# Nanobody designs against a Flavobacteriaceae RNA-binding protein

Target, an RNA-binding protein from a Flavobacteriaceae bacterium (possibly a single domain): MRADLILWNLRYFKSRTLASQACKNGRIKVLGKSIKPSKEIFIGDKIFINKDQILKDITILKLPKNRIGAKIIDLYRKEEGVINKSNNINIKNISIKRTKGSGRPTKKERREIDKYSVK

Starting nanobody, numbered sequentially like the target: QVQLVESGGGLVQAGGSLRLSCAVSGRIDSAADMGWFRQAPGKEREFVATIAGVWDLPLYADSVKGRFTISRDTAKNMVFLQMNSLKIEDTALYYCAVARIPGFNRMIRPEGMDYWGQGTQVTVSS

Predicted starting complex, target first:
Amino acid sequence: MRADLILWNLRYFKSRTLASQACKNGRIKVLGKSIKPSKEIFIGDKIFINKDQILKDITILKLPKNRIGAKIIDLYRKEEGVINKSNNINIKNISIKRTKGSGRPTKKERREIDKYSVK
Amino acid sequence: QVQLVESGGGLVQAGGSLRLSCAVSGRIDSAADMGWFRQAPGKEREFVATIAGVWDLPLYADSVKGRFTISRDTAKNMVFLQMNSLKIEDTALYYCAVARIPGFNRMIRPEGMDYWGQGTQVTVSS
């Protein structure tokens, strides 16, 4: 599946055109290299995303054949880490986004996640 | 094979400065995460500073922010840690480490590192 399509379907960009432009601008990397919008992405691939001063690395769990609803998006990818460049503070998205039923973040933890996560 | 050799440790008075160097032999991708961890006696090895190689972005533990500066010279395959305003609690064995596969959550965890140096002792006295 094309990288630009996956990024759009996983809600990282508001349009496929913006996702394609992000690839062309070197904001999307796989294996340490900038990729073309047409780069084929497979299950298990790690994608590095630079958007709006937020850096993320994600792992593809399932190929999204359409634009995925926000409530079920964690079934399709795992956000491995998040860095906010503006304050150089890192909050690990993984430790707070556990498997459903294993534990919920506290109100304090959720507030801190919202500071550093991209929606 | 990748090998890491640290140097620049020693005895220094509190408030003093040291510069650690790590020479990396062998071939590693420029996107690899590289940095420094430390271990004080009786404590777990902890994150100090790492460069996210994918973006050439330095990250610091809160305890060292504003006092320590990580840098690297990719042409010479070297990583540096400038340590200023040293405190007694900075006393530890300092390790250079490399994660061959980059990852933001791995680069701040000892378990995420693939290669380790032997360590260089830093001792801060009053």

All structures and binding effects described here came from computation, not from experiment.

Design 1. With W55→F in CDR2 and I108→T in CDR3, the nanobody was predicted to bind more tightly than the starting design. F55 kept the tryptophan's contacts with target R27, K29, F48, N50 and L55 and added I49, so the smaller ring may have fitted this patch more closely. Neither residue at 108 touched the target consistently, and binder F104 lost a backbone hydrogen bond to target D57. The gain could not be assigned to either substitution, and both were carried forward.

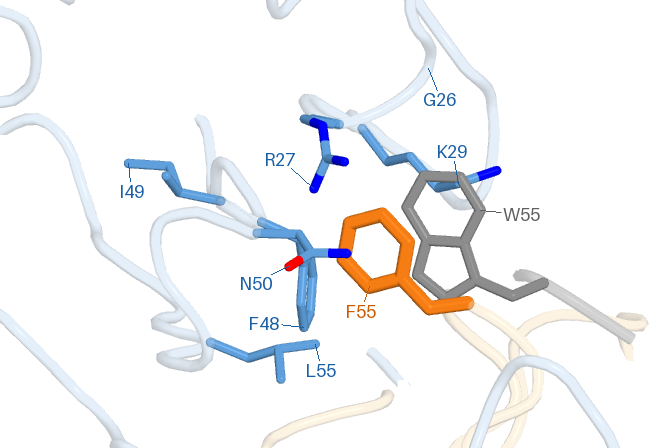
W55→F near target R27, K29, F48 and L55, with the old side chain in gray, the new one in orange and target residues in blue. Throughout, dashed lines are the polar contacts of just the one model drawn; the text counts only contacts that most of the models share.

Design 2. M107→L in CDR3 improved the modelled interface and was kept. Leucine, like methionine, only grazed target I83, but the nanobody shifted and its F104 regained the backbone hydrogen bond to target D57. The less flexible, branched side chain may have helped indirectly, by settling the loop.

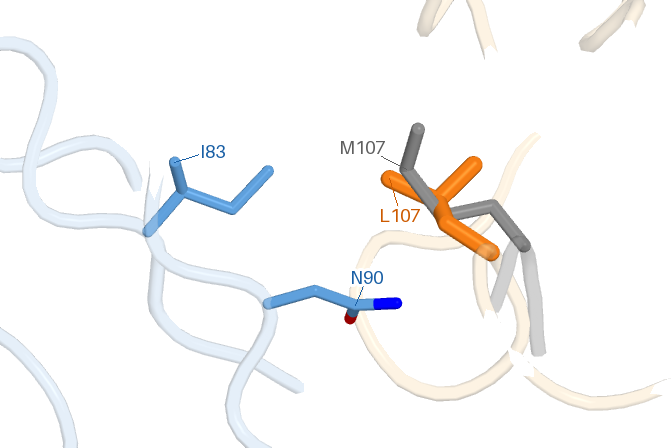
M107→L near target I83 and N90, with the old binder overlaid on the new pose.

Design 3. Combining F55→H with G103→D in CDR3 was predicted to destabilize the complex greatly. No reliable binding position emerged. Histidine put a polar ring where F55 had rested on a partly hydrophobic patch, while aspartate added charge at a glycine lying close to target K46, F48 and D57. Either could have been responsible, and neither was kept.

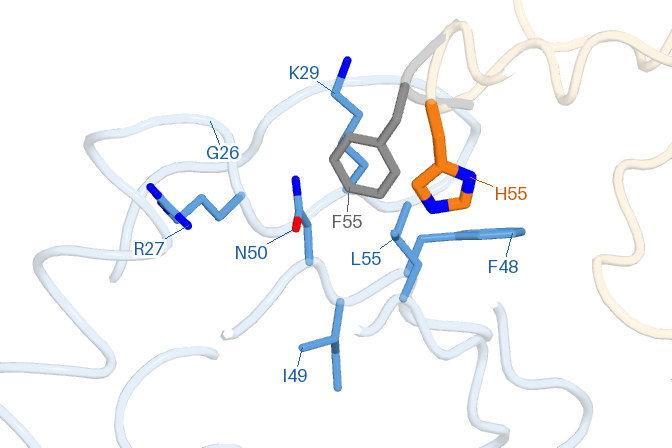
F55→H overlaid on the earlier pose, near target R27, K29, F48 and L55.

Design 4. V54→G in CDR2 together with P102→Y in CDR3 ranked far lower than the best design so far. The nanobody could not be placed with confidence. V54 had lain against target K29 and F48, and P102 had touched F48 while its backbone hydrogen-bonded to target K46. Removing one side chain and enlarging the other probably disturbed the fit around F48, though their effects could not be separated. Both were dropped.

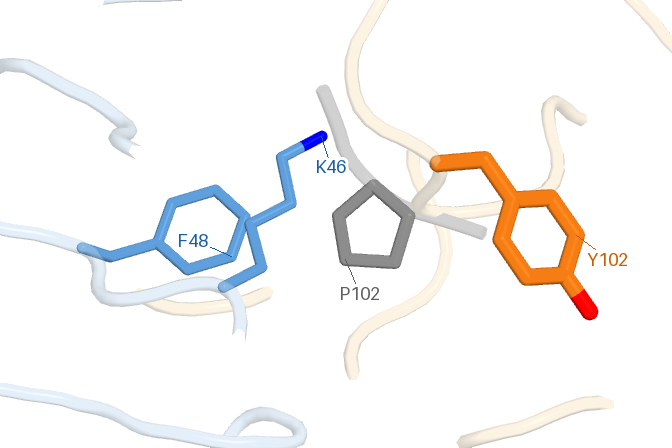
P102→Y overlaid on the earlier pose, beside target K46 and F48.

Design 5. A52→I in CDR2 was predicted to bind better, and it became the best design so far. Alanine had made no lasting contact, whereas isoleucine reached target I83, a plausible gain from pairing two hydrophobic side chains. The pose moved, and the backbone of binder P58 gained a hydrogen bond to target K85. In exchange, binder V54 lost contact with target K29, and binder L57 with target I83.

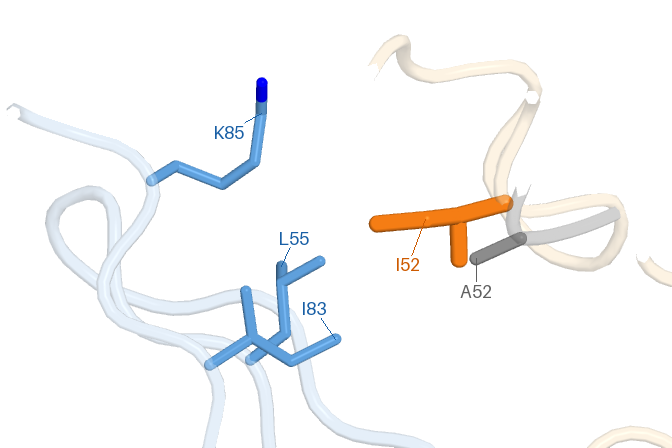
A52→I near target L55, I83 and K85.

Design 6. After L107→A, the modelled interface deteriorated sharply. Leucine had only brushed target I83 and I91, and alanine made no consistent contact. The nanobody moved, losing the bond from its P58 to target K85, although its V54 gained a backbone hydrogen bond to target K29 and its L59 and Y60 reached target N88. Such light contacts at 107 hardly explained the drop, so leucine may have been supporting the shape of CDR3. It was retained.

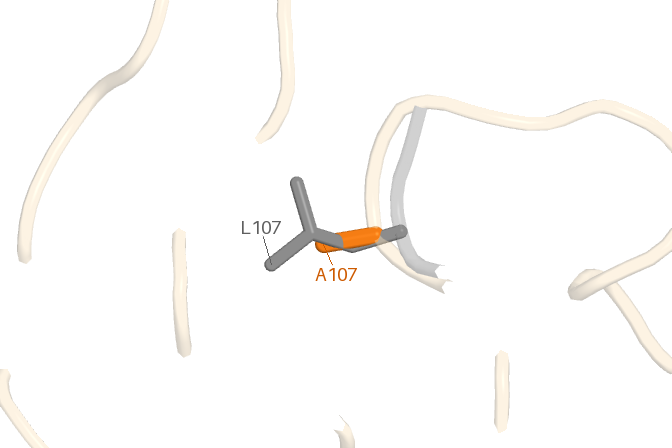
L107→A, with the old binder overlaid on the new pose and no target residue near enough to draw.

Design 7. The V54→Y design was predicted to bind much more weakly. Valine had touched only target F48, while tyrosine also lay against target K29 and G32 and hydrogen-bonded to the G32 backbone. However, the nanobody shifted and its P58 no longer bonded to target K85. The large ring seemed to gain local contacts at the expense of the wider fit, and it was not kept.

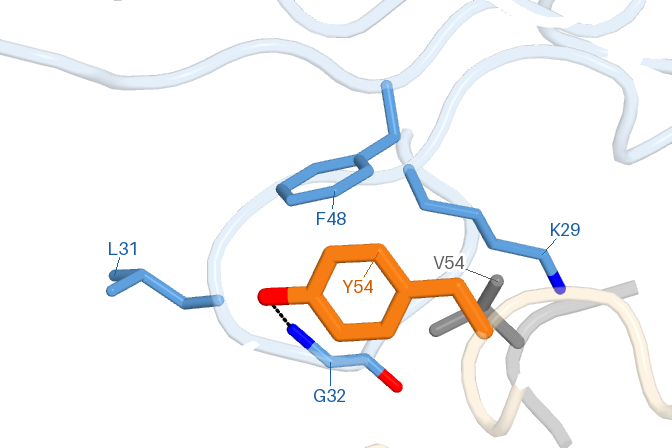
V54→Y among target K29, L31, G32 and F48.

Design 8. V54→T ranked lower than the best design so far. Threonine maintained the contact with target F48, added one with target K29 and bonded to K29 through its backbone. Again the pose changed and the link from binder P58 to target K85 disappeared. Since threonine is nearly the shape of valine, the result suggested that hydrophobic character mattered here as well as size. Valine stayed.

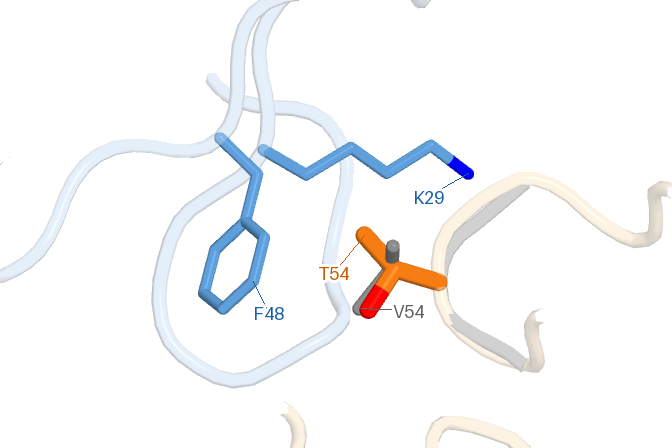
V54→T beside target K29 and F48, with the old binder overlaid on the new pose.

Design 9. The pair V54→K and T108→S was predicted to bind far worse. No dependable pose was found. Lysine brought a long, positive side chain to the spot beside target F48, close to the likewise positive K29. Serine lacked the methyl group of T108, which by then rested on target I91. Either loss of nonpolar contact could have contributed, and both substitutions were discarded.

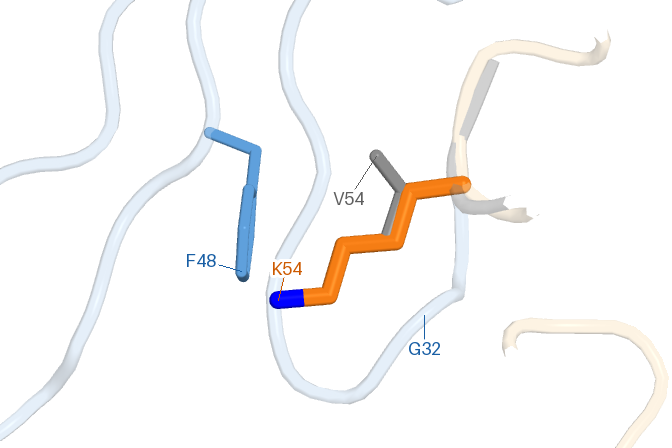
V54→K overlaid on the earlier pose, near target G32 and F48.

Design 10. P58→L in CDR2 was predicted to destabilize the complex. Proline's backbone had hydrogen-bonded to target K85, but leucine made no persistent contact, and in the shifted pose binder L57 also came away from K85. The rigid proline ring may have held this stretch of backbone in a suitable shape, and it was left in place.

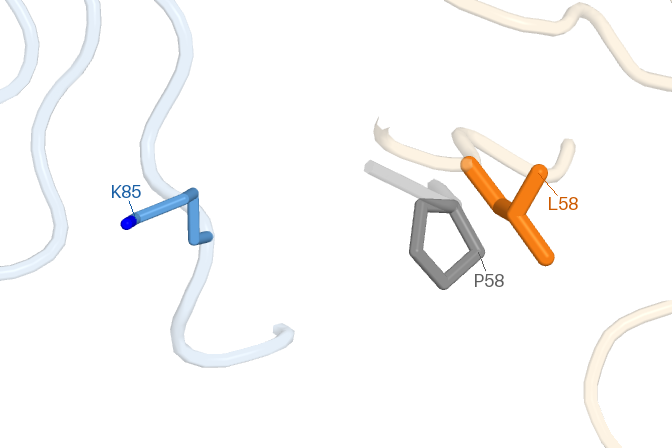
P58→L beside target K85.

Design 11. N105→S in CDR3 left the ranking essentially unchanged. Asparagine had rested on target E80 and hydrogen-bonded to its backbone, while the shorter serine only skimmed target D57, E80 and G81. As the pose adjusted, binder L107 settled against target I83. Either that contact made up for the loss or the E80 bond had contributed little. N105 was retained.

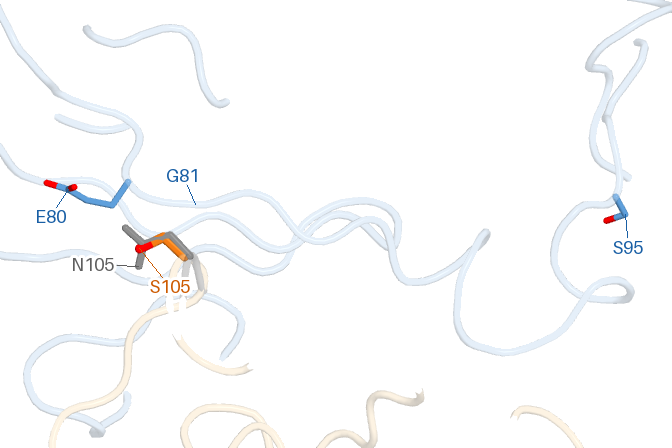
N105→S near target E80, G81 and S95.

Design 12. With F104→W and R109→Y, both in CDR3, the design ranked far lower. Its position on the target was uncertain. F104 had nestled among target F48, L55, K56, D57, G81 and I83, with a backbone hydrogen bond to D57, whereas R109 had only grazed target I96. Tryptophan may have been too large for that site, but an effect of the tyrosine could not be excluded. Neither was carried forward.

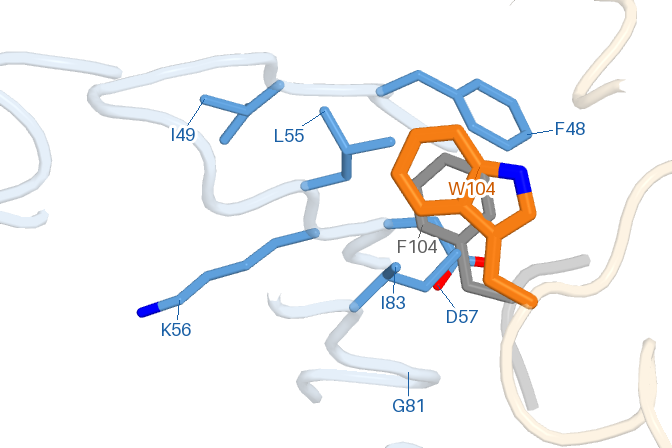
F104→W overlaid on the earlier pose, among target F48, L55, K56, D57, G81 and I83.

Design 13. The modelled interface deteriorated with F55→Y. Tyrosine kept most of the phenylalanine's contacts and formed hydrogen bonds to the backbone of target R27, F48, I49 and N50, but it no longer packed against I49. The nanobody shifted, separating its L57 from target L55 and breaking the bond from its P58 to target K85. Accommodating the hydroxyl apparently cost more than the new bonds returned, so F55 stayed.

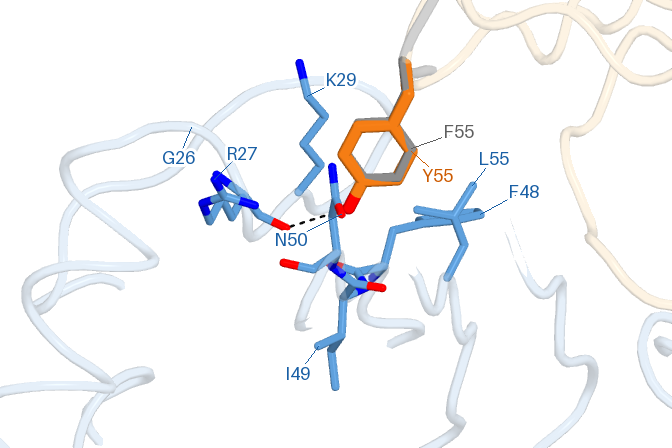
F55→Y near target R27, F48, I49 and N50, with the old binder overlaid on the new pose.

Design 14. F104→H was predicted to bind much more weakly than the best design so far. It gave no trustworthy pose. Histidine is also a flat ring, but being smaller and more polar, it was probably a poor replacement against target F48, L55 and I83. It was not adopted.

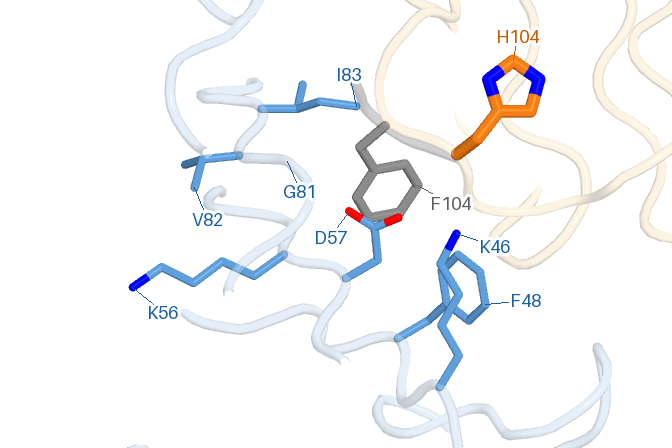
F104→H overlaid on the earlier pose, near target F48, D57, G81 and I83.

Design 15. For P102→L, the prediction was weaker binding. The backbone hydrogen bond to target K46 survived, but the pose shifted and the contact with target F48 was lost. Proline's compact ring probably both fitted against F48 and restrained CDR3 in a way that a larger, freer side chain could not. P102 was kept.

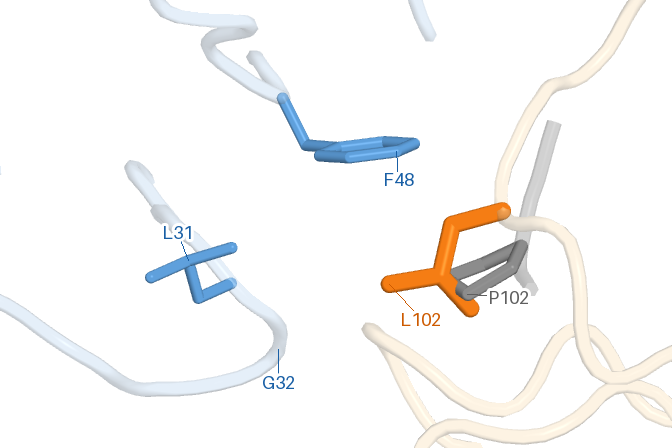
P102→L near target L31, G32 and F48, with the old binder overlaid on the new pose.

Design 16. F104→E was predicted to destabilize the complex severely. The nanobody again lacked a well-defined position. Glutamate replaced the aromatic ring with a negative charge, in a site lined by hydrophobic side chains and bordered by the negative target D57. Like the tryptophan and histidine designs, this suggested a site closely matched to phenylalanine, which was retained.

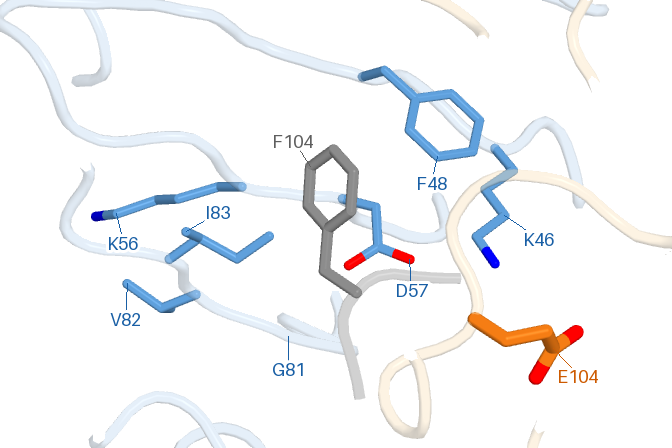
F104→E overlaid on the earlier pose, near target F48, K56, D57 and I83.

Design 5 was the best overall, carrying A52→I, W55→F, M107→L and I108→T. It ranked far higher than the starting nanobody, and its interface was predicted with confidence.

Final sequence: QVQLVESGGGLVQAGGSLRLSCAVSGRIDSAADMGWFRQAPGKEREFVATIIGVFDLPLYADSVKGRFTISRDTAKNMVFLQMNSLKIEDTALYYCAVARIPGFNRLTRPEGMDYWGQGTQVTVSS

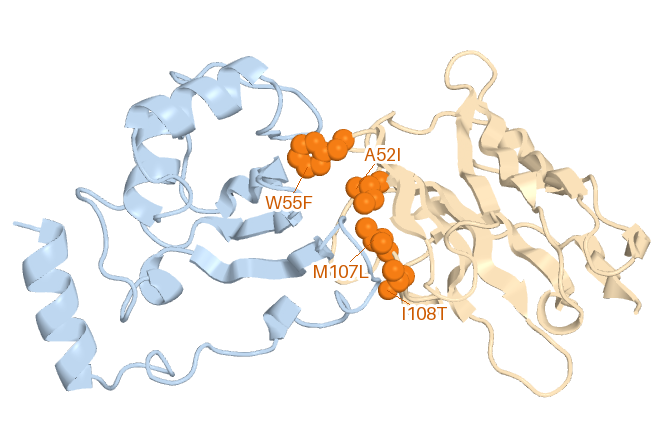
The final complex, with the target in pale blue, the binder in pale orange and side chains that differ from the start as orange spheres.

The predictions favored a binder that covered target F48, L55 and I83 with closely fitting hydrophobic side chains. Two phenylalanines made the broadest contacts: binder F104 between those three residues, with its backbone bonded to target D57, and binder F55 across target R27, K29, F48, I49, N50 and L55. Around them, the preferred binder residues were a small hydrophobic valine at 54 against target F48, isoleucine at 52 against target I83, and leucine at 107 despite its slight contact. Prolines were favored at binder 58 and 102, where the backbone bonded to target K85 and K46. Binder L57, L59 and T108 added contacts but were not tested individually, and position 105 tolerated either asparagine or serine.

The predictions argued against polar or charged residues at binder 104, a hydroxyl on the ring at 55, bulky or polar residues at 54, alanine at 107 and leucine in place of either proline. Extra hydrogen bonds were no guarantee of improvement: designs that gained them while shifting the nanobody and losing the bond to target K85 all ranked lower.